User: The target is a nucleotide pyrophosphohydrolase from Cyanobacteriota, possibly just one domain of it, and the design is a 77-residue minibinder.

Target sequence: MTAIGIKPSTFLPQGLRLERTNNLTLFKFTNELGERMQTLLDKKKDDQLTPDETLELEAIGELDDIFSYINAVIMAEAANAHS

Starting binder: SIEEAIRILKELYFALAAGVISPDEAEEIVDEIESGEYEEELEEVAEEDPELARIYLSHVRNLRIYFAYARRARRRR

Predicted starting complex, target first:
């Protein structure tokens, strides 16, 4: 067992929620993963991250970026589809 | 704070999808965030907490991508 699942994809099975709004489906963190990310950010502010938690936060942050990018593309495609 | 800015930026996608806010209104919010008090704070955060700075910059970048596409959709190609 490694305490390091450093790839963002590690969190997909438990961290992805699809939210449907109007005709759009957007990517969102599950409440669990969102709360975990906030916990790690709070610990970082207090200099209390372990090395494993630092790698975990990095992976979650990268997944957050990926979701944000996918949502931007989804919304851009919707705008083009109606033109 | 930068954490508050991140939270606001993340919520903009859902407000845009719901039709509560226009692309122009969302872009103005992002411009105010980038040009406001957070600009100087970001330089400090980048030194002390580069992960938080990266998360912030990623959200801004992705919203700017959407704004560019939204402007293109309004213009004929």
């Amino acid at each position: 067992m490694t305490a390091i699942g450093i790839k963002p994809s590690t969190f997909l099975p438990q961290g992805l929620r699809l939210e449907r709004t109007n005709n759009l489906t957007l990517f969102k963190f599950t409440n669990e993963l969102g709360e975990r990310m906030q916990t790690l950010l709070d610990k970082k502010k207090d200099d209390q991250l372990t090395p494993d938690e630092t790698l975990e936060l990095e992976a979650i942050g990268e997944l957050d970026d990926i979701f944000s990018y996918i949502n931007a593309v989804i919304m851009a495609e919707a705008a083009n589809a109606h033109s | 704070s930068i954490e508050e800015a991140i939270r606001i930026l993340k919520e903009l996608y859902f407000a845009l999808a719901a039709g509560v806010i226009s692309p122009d209104e969302a872009e103005e919010i992002v411009d105010e965030i980038e040009s406001g008090e957070y600009e100087e704070e970001l330089e400090e955060v980048a030194e002390e907490d580069p992960e938080l700075a990266r998360i912030y910059l990623s959200h801004v970048r992705n919203l700017r991508i959407y704004f560019a596409y939204a402007r293109r959709a309004r213009r004929r190609r």

What site does the binder cover?

Reply: It covers a mostly helical surface. Target Lys44, Lys45 and Glu58 lie around hydrophobic Met37, Leu41 and Leu57. In the middle are polar Asp64, Asp65 and Ser68, followed by a nonpolar stretch with Ala72, Met75 and Ala76. Strands carrying Glu19, Leu26 and Lys28 form one edge. The binder meets this site mainly through helices 1 and 4. All structures and outcomes here are computed, not measured, and may be mistaken.

User: Each round is compared with the baseline, the best design so far. What does K10N/H59Q do to the starting binder?

Reply: K10N/H59Q makes it far less likely to bind, by the model. Binder Lys10 forms a salt bridge with target Asp64, and binder His59 hydrogen bonds to Asp64 and Ser68. The mutant cannot be placed reliably, so its contacts are unknown. Disrupted pairing with Asp64 is a plausible cause, though neither mutation is isolated.

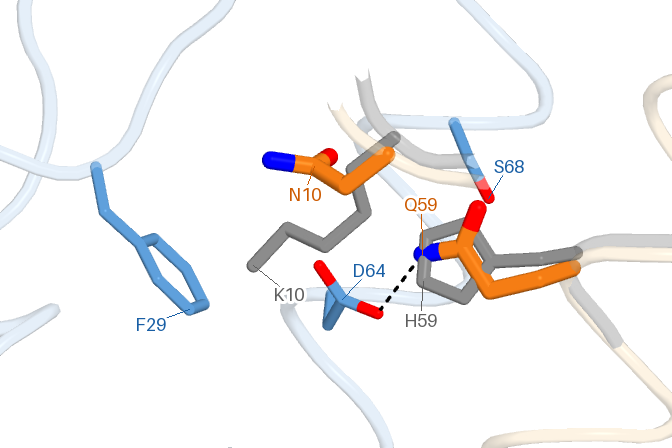
K10N/H59Q near target Phe29, Asp64 and Ser68, with old side chains gray, new ones orange and target residues blue. Each close-up shows one of several predicted models, with close polar atoms joined by dashes; the discussion ignores those that don't recur across predictions.

User: What about E51I/R54G?

Reply: E51I/R54G gives a better predicted binder and becomes the baseline. On helix 4, binder Glu51 lies against the similarly charged target Glu58, whereas Ile51 packs against Leu57 and Glu58 without that repulsion. Binder Arg54 only grazes the target, and Gly54 makes no lasting contact. Binder Ser58 also gains a hydrogen bond to target Asp65. Trading repulsion for packing may explain the gain, but the credit belongs to the pair.

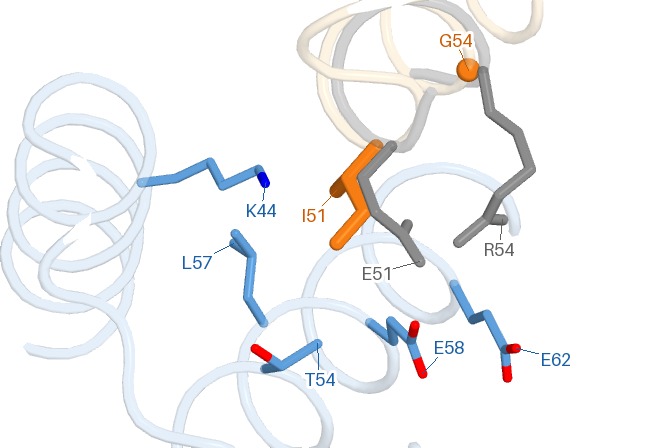
E51I/R54G with target Lys44, Thr54, Leu57, Glu58 and Glu62.

User: How does L16M/N62Y fare?

Reply: Predicted binding is reduced with L16M/N62Y. Binder Asn62 hydrogen bonds to target Asp65 and Ser68 in the middle of the site. Tyr62 covers the same patch without those bonds, and binder Arg61 loses its salt bridge to Asp65. On helix 1, Met16 has less contact with target Met75 than leucine does. The polar center probably suits a compact amide better than a large ring.

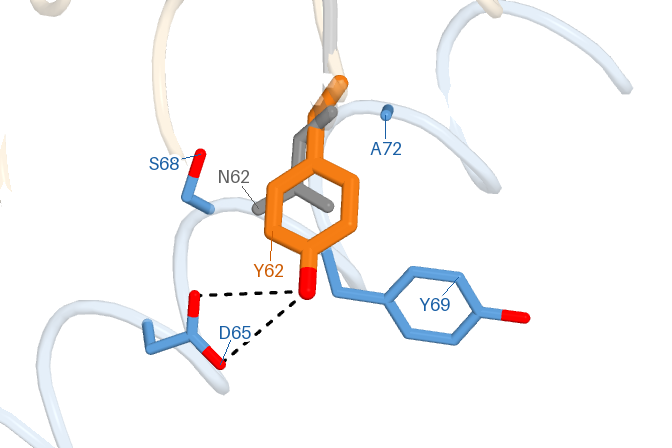
N62Y beside target Asp65, Ser68, Tyr69 and Ala72.

User: And S58N?

Reply: S58N improves predicted binding and joins the baseline. Binder Ser58, on helix 4, hydrogen bonds to target Asp65, while Asn58 simply rests against it. Elsewhere, binder Glu3 gains a hydrogen bond to target Gln38, and binder Tyr13 loses contact with target Met75. These changes do not clearly explain the improvement.

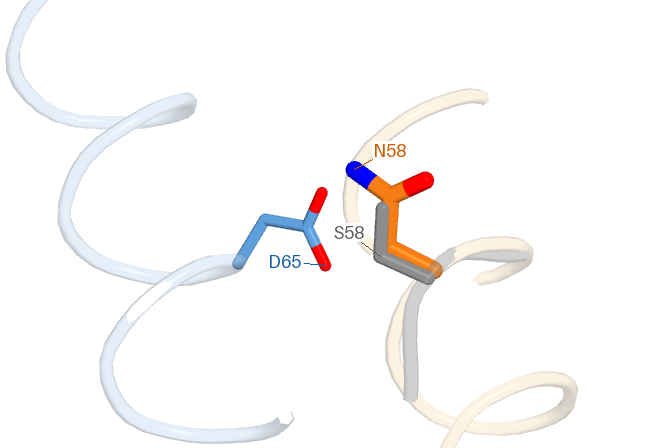
S58N next to target Asp65.

User: What happens with E3Y?

Reply: E3Y makes a much poorer predicted binder. Binder Glu3, early in helix 1, forms a salt bridge with target Lys45 and bonds to Gln38, despite the nearby negative Asp42. Tyr3 instead lies against target Leu41, Lys44 and Lys45 and bonds to the Lys45 backbone. Binder Tyr13 also loses its hydrogen bonds to target Ser68. The added packing apparently cannot replace these polar interactions.

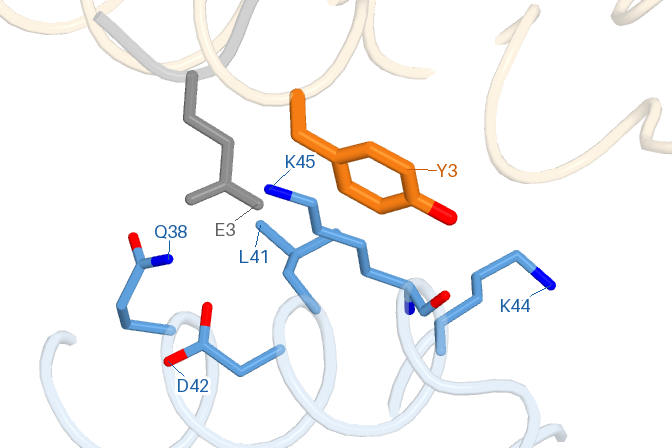
E3Y among target Gln38, Leu41, Asp42, Lys44 and Lys45.

User: What comes of D49Y/R76E?

Reply: D49Y/R76E sharply reduces predicted binding. Both positions are in binder loops. Tyr49 touches target Lys44, as Asp49 does, but offers no complementary charge, and Glu76 gives up the arginine's faint contact with target Asn80. Binder Glu3 also loses its links to target Gln38 and Lys45, so poorer charge pairing around the lysines may contribute.

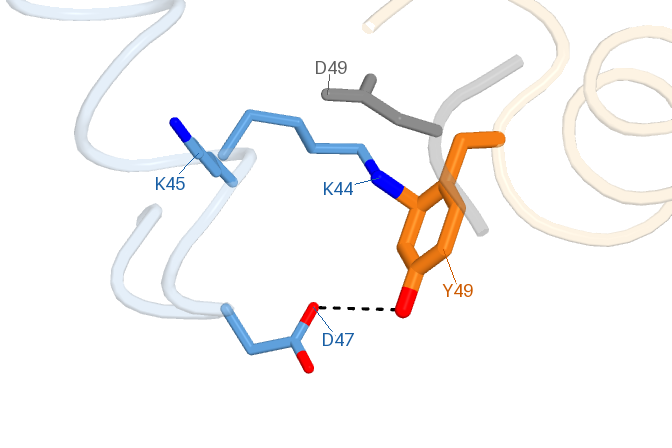
D49Y near target Lys44, Lys45 and Asp47.

User: How about I51E/I55F?

Reply: With I51E/I55F, the design is far less likely to bind, by the model. Binder Glu51 gains a salt bridge to target Lys44 but again sits near negative Glu58. Binder Ile55 contacts target Met37, and the larger Phe55 also reaches Leu41, Leu57 and Gly61, while binder Leu52 loses its contact with Leu41. Repulsion, crowding or both could outweigh the new contacts.

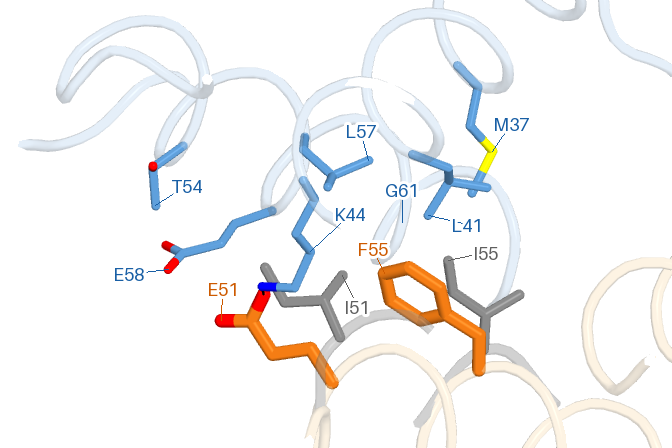
I51E/I55F with target Met37, Leu41, Lys44, Leu57, Glu58 and Gly61.

User: What does L16F/Y69L do?

Reply: L16F/Y69L yields a much poorer predicted binder. Binder Phe16 sits more fully against target Met75 than Leu16 does, and Leu69, on helix 4, keeps the tyrosine's contact with target Ala76. Binder Glu3 loses its bond to target Gln38, but the contacts leave so large a drop unexplained.

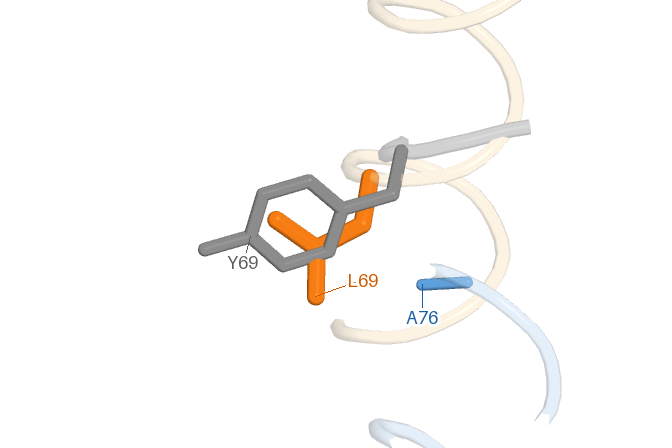
Y69L beside target Ala76.

User: And L16I?

Reply: Predicted binding is essentially unchanged by L16I, so the baseline keeps Leu16. Binder Ile16 packs against target Met75, which leucine only brushes. Closer contact there seems to bring little by itself.

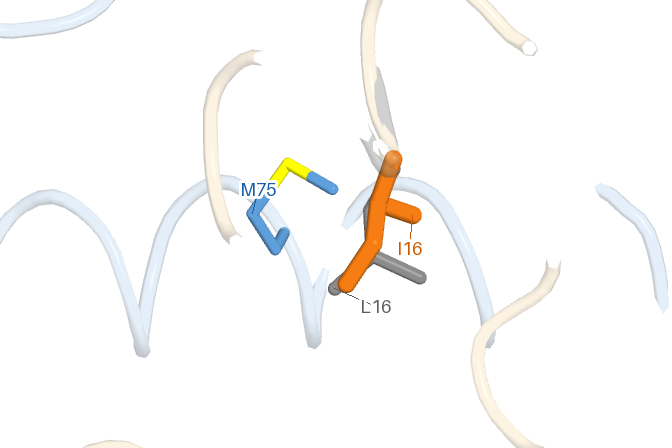
L16I beside target Met75.

User: What is the effect of H59R?

Reply: H59R greatly reduces predicted binding. Binder His59 hydrogen bonds to target Asp64 and Ser68, whereas the mutant has no dependable modelled position. Arginine might seem a natural partner for aspartate, but its long, flexible side chain may fit poorly here. As the only mutation in this round, it shows that position 59 is sensitive.

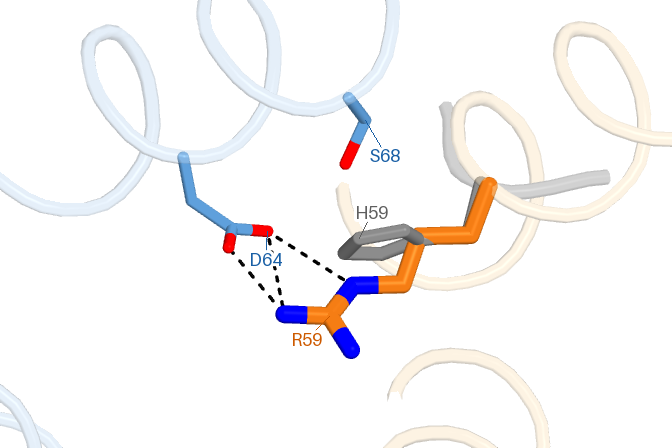
H59R with target Asp64 and Ser68.

User: How does F14S compare?

Reply: F14S is about as likely to bind as the baseline, by the model, and is not carried forward. Binder Phe14, on helix 1, lies across target Glu19, Leu26 and Lys28. Ser14 hydrogen bonds to Glu19 and Lys28 instead, and binder Tyr13 and Leu16 gain packing against target Met75. These contacts may compensate for the missing ring.

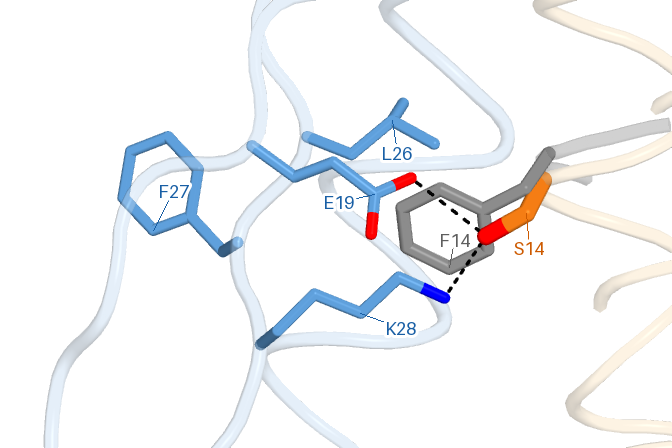
F14S against target Glu19, Leu26, Phe27 and Lys28.

User: What about Y13V/L52Y?

Reply: Y13V/L52Y is a far poorer predicted binder. Binder Tyr13 hydrogen bonds to target Ser68 and rests on Asn71 and Ala72, while Val13, with no polar side-chain group, touches only Met75. Binder Tyr52 keeps the leucine's contact with target Leu41 and adds Lys45. Lost hydrogen bonding at position 13 may matter, as may the extra bulk at 52.

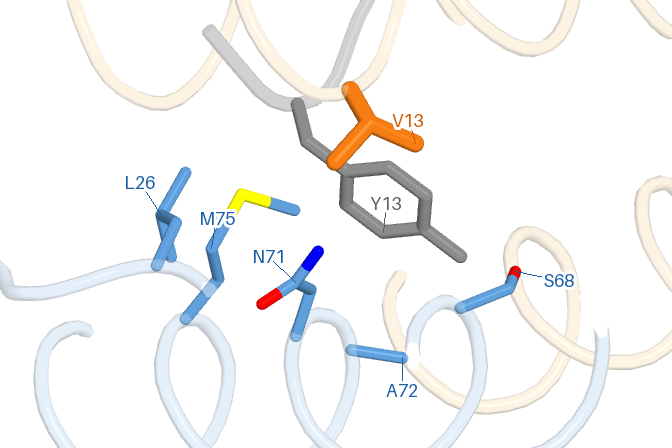
Y13V near target Leu26, Ser68, Asn71, Ala72 and Met75.

User: What happens with I51E/Y66F?

Reply: Predicted binding is greatly reduced by I51E/Y66F. On helix 4, Phe66 retains the tyrosine's packing against target Ala72, Met75 and Ala76. Binder Glu51 pairs with target Lys44, but loses the isoleucine's Leu57 contact and brings negative charge near Glu58. Both rounds that restore Glu51 fare badly, which casts suspicion on it, although neither tests it alone.

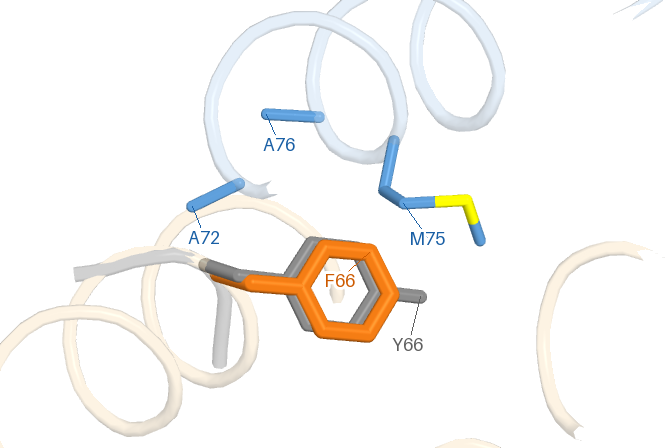
Y66F with target Ala72, Met75 and Ala76.

User: And Y13M/H59Y?

Reply: Y13M/H59Y is less likely to bind, by the model. Binder Met13 contacts target Ala72 and Met75 without the tyrosine's bonds to Ser68. Binder Tyr59 keeps a hydrogen bond to target Asp64 but only leans on Ser68, and binder Lys10 loses its salt bridge. Retaining a bond to Asp64 might be why this drop is milder than in the other rounds that replace His59.

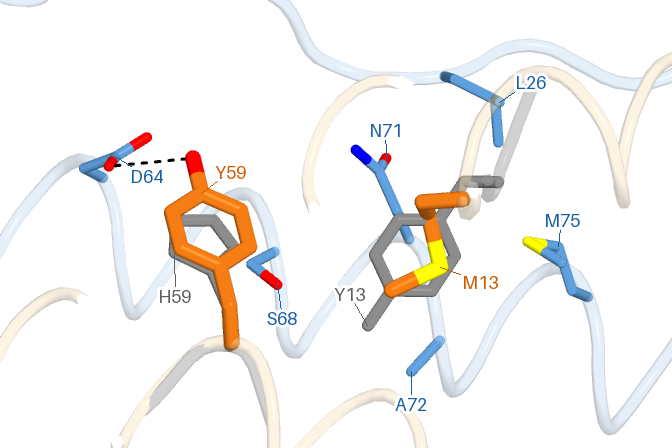
Y13M/H59Y among target Asp64, Ser68, Asn71, Ala72 and Met75.

User: How does L52P/R77E fare?

Reply: L52P/R77E leaves a much poorer predicted binder. Binder Pro52 still touches target Leu41, but proline lacks the backbone NH used in helical hydrogen bonding and may distort helix 4. At the binder's tip, Glu77 loses the arginine's marginal contact with target Ser83. Binder Glu3 also loses its polar links to target Gln38 and Lys45, which could reflect a shifted fit.

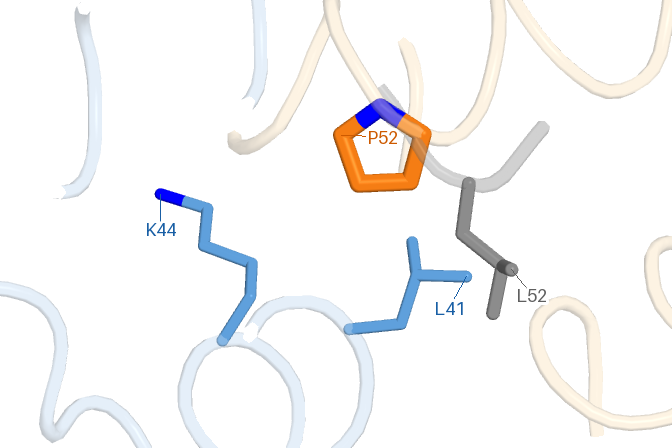
L52P near target Leu41 and Lys44.

User: What does K10R/F14M do?

Reply: K10R/F14M reduces predicted binding. Binder Arg10 preserves the salt bridge to target Asp64. Binder Met14 contacts target Thr21 and Leu26 but gives up the phenylalanine's contacts with Glu19 and Lys28, and binder Ala17 comes away from Thr21. The altered fit on the strands is a possible cause, though the arginine cannot be excluded.

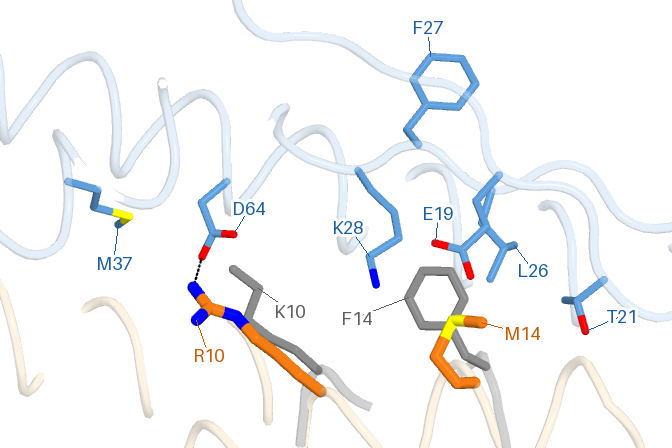
K10R/F14M with target Glu19, Thr21, Leu26, Lys28 and Asp64.

User: What about F14L?

Reply: F14L makes the design less likely to bind, by the model. Binder Leu14 keeps contact with target Lys28 but loses Glu19 and Leu26, and binder Glu3 and Ala17 lose contacts too. Phenylalanine and serine both reach Glu19 and Lys28, while leucine and methionine miss Glu19. Spanning that pair may therefore matter more than being hydrophobic.

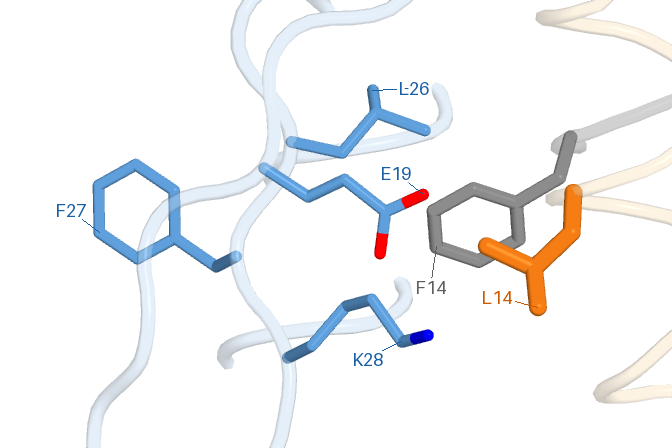
F14L against target Glu19, Leu26, Phe27 and Lys28.

User: How does Y13Q/A18G compare?

Reply: Predicted binding is improved with Y13Q/A18G, which becomes the baseline. Binder Gln13 keeps the hydrogen bond to the target Ser68 backbone, exchanges the bond to its side chain for one to Asn71, and packs against Asn71 and Met75. Binder Gly18 loses the alanine's backbone bond to target Asn22 and only skims that area. Binder Leu16 settles against Met75, while His59 loses its bond to Ser68. Glutamine may suit position 13 because it can hydrogen bond where valine and methionine cannot, but its effect is inseparable from the glycine's.

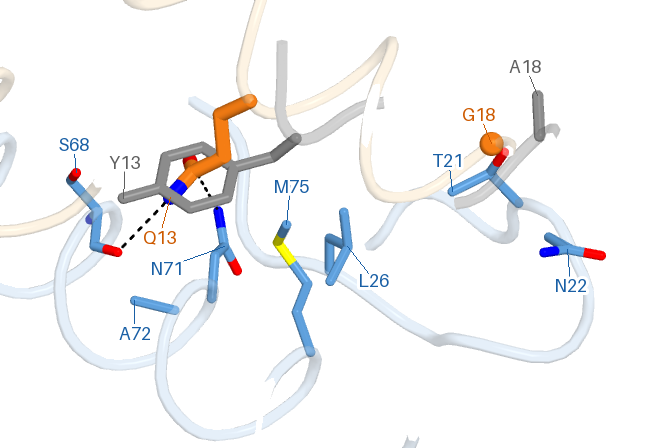
Y13Q/A18G near target Thr21, Asn22, Ser68, Asn71 and Met75.

User: Which design is best overall?

Reply: The one carrying Y13Q/A18G/E51I/R54G/S58N. It is a far better predicted binder than the start, and its interface is modelled with confidence.

Its sequence: SIEEAIRILKELQFALAGGVISPDEAEEIVDEIESGEYEEELEEVAEEDPILAGIYLNHVRNLRIYFAYARRARRRR

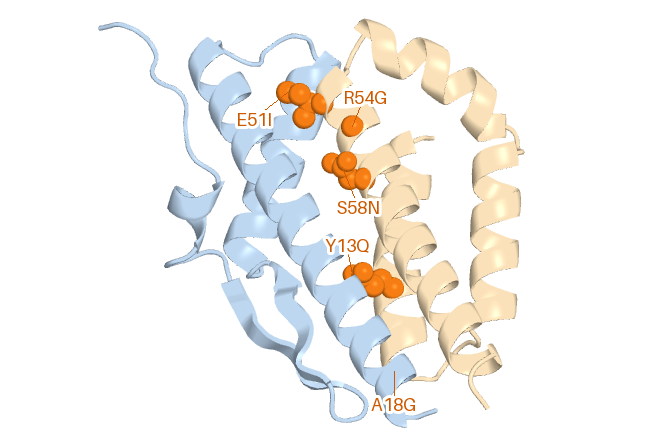
The whole final complex, with the target pale blue, the binder pale orange and side chains that differ from the start as orange spheres.

User: What does this target want from a binder?

Reply: The predictions favor a polar center with packing on either side. Binder Lys10 and His59 pair with target Asp64, binder Arg61 and Asn58 meet Asp65, and binder Asn62 bonds to Asp65 and Ser68. Of these, Asn58 is the only gain shown by a lone mutation. Binder position 13 appears to prefer a side chain that can hydrogen bond near target Ser68 and Asn71.

On one flank, the favored design sets aliphatic Ile51, Leu52 and Ile55 against target Leu57, Leu41 and Met37, with acidic Glu3 and Asp49 by target Lys45 and Lys44. On the other, binder Leu16, Ile65, Tyr66 and Tyr69 cover the patch formed by target Tyr69, Met75 and Ala76. At binder position 14, either phenylalanine or serine can span target Glu19 and Lys28.

The predictions disfavor tyrosine at binder position 3, leucine at 14 and arginine at 59. Less certainly, because they come in paired mutations, they argue against negative charge at 51, proline at 52 and bulky rings at 49, 52, 55 or 62. Extra packing alone does not reliably improve predicted binding, especially when it costs hydrogen bonds or salt bridges.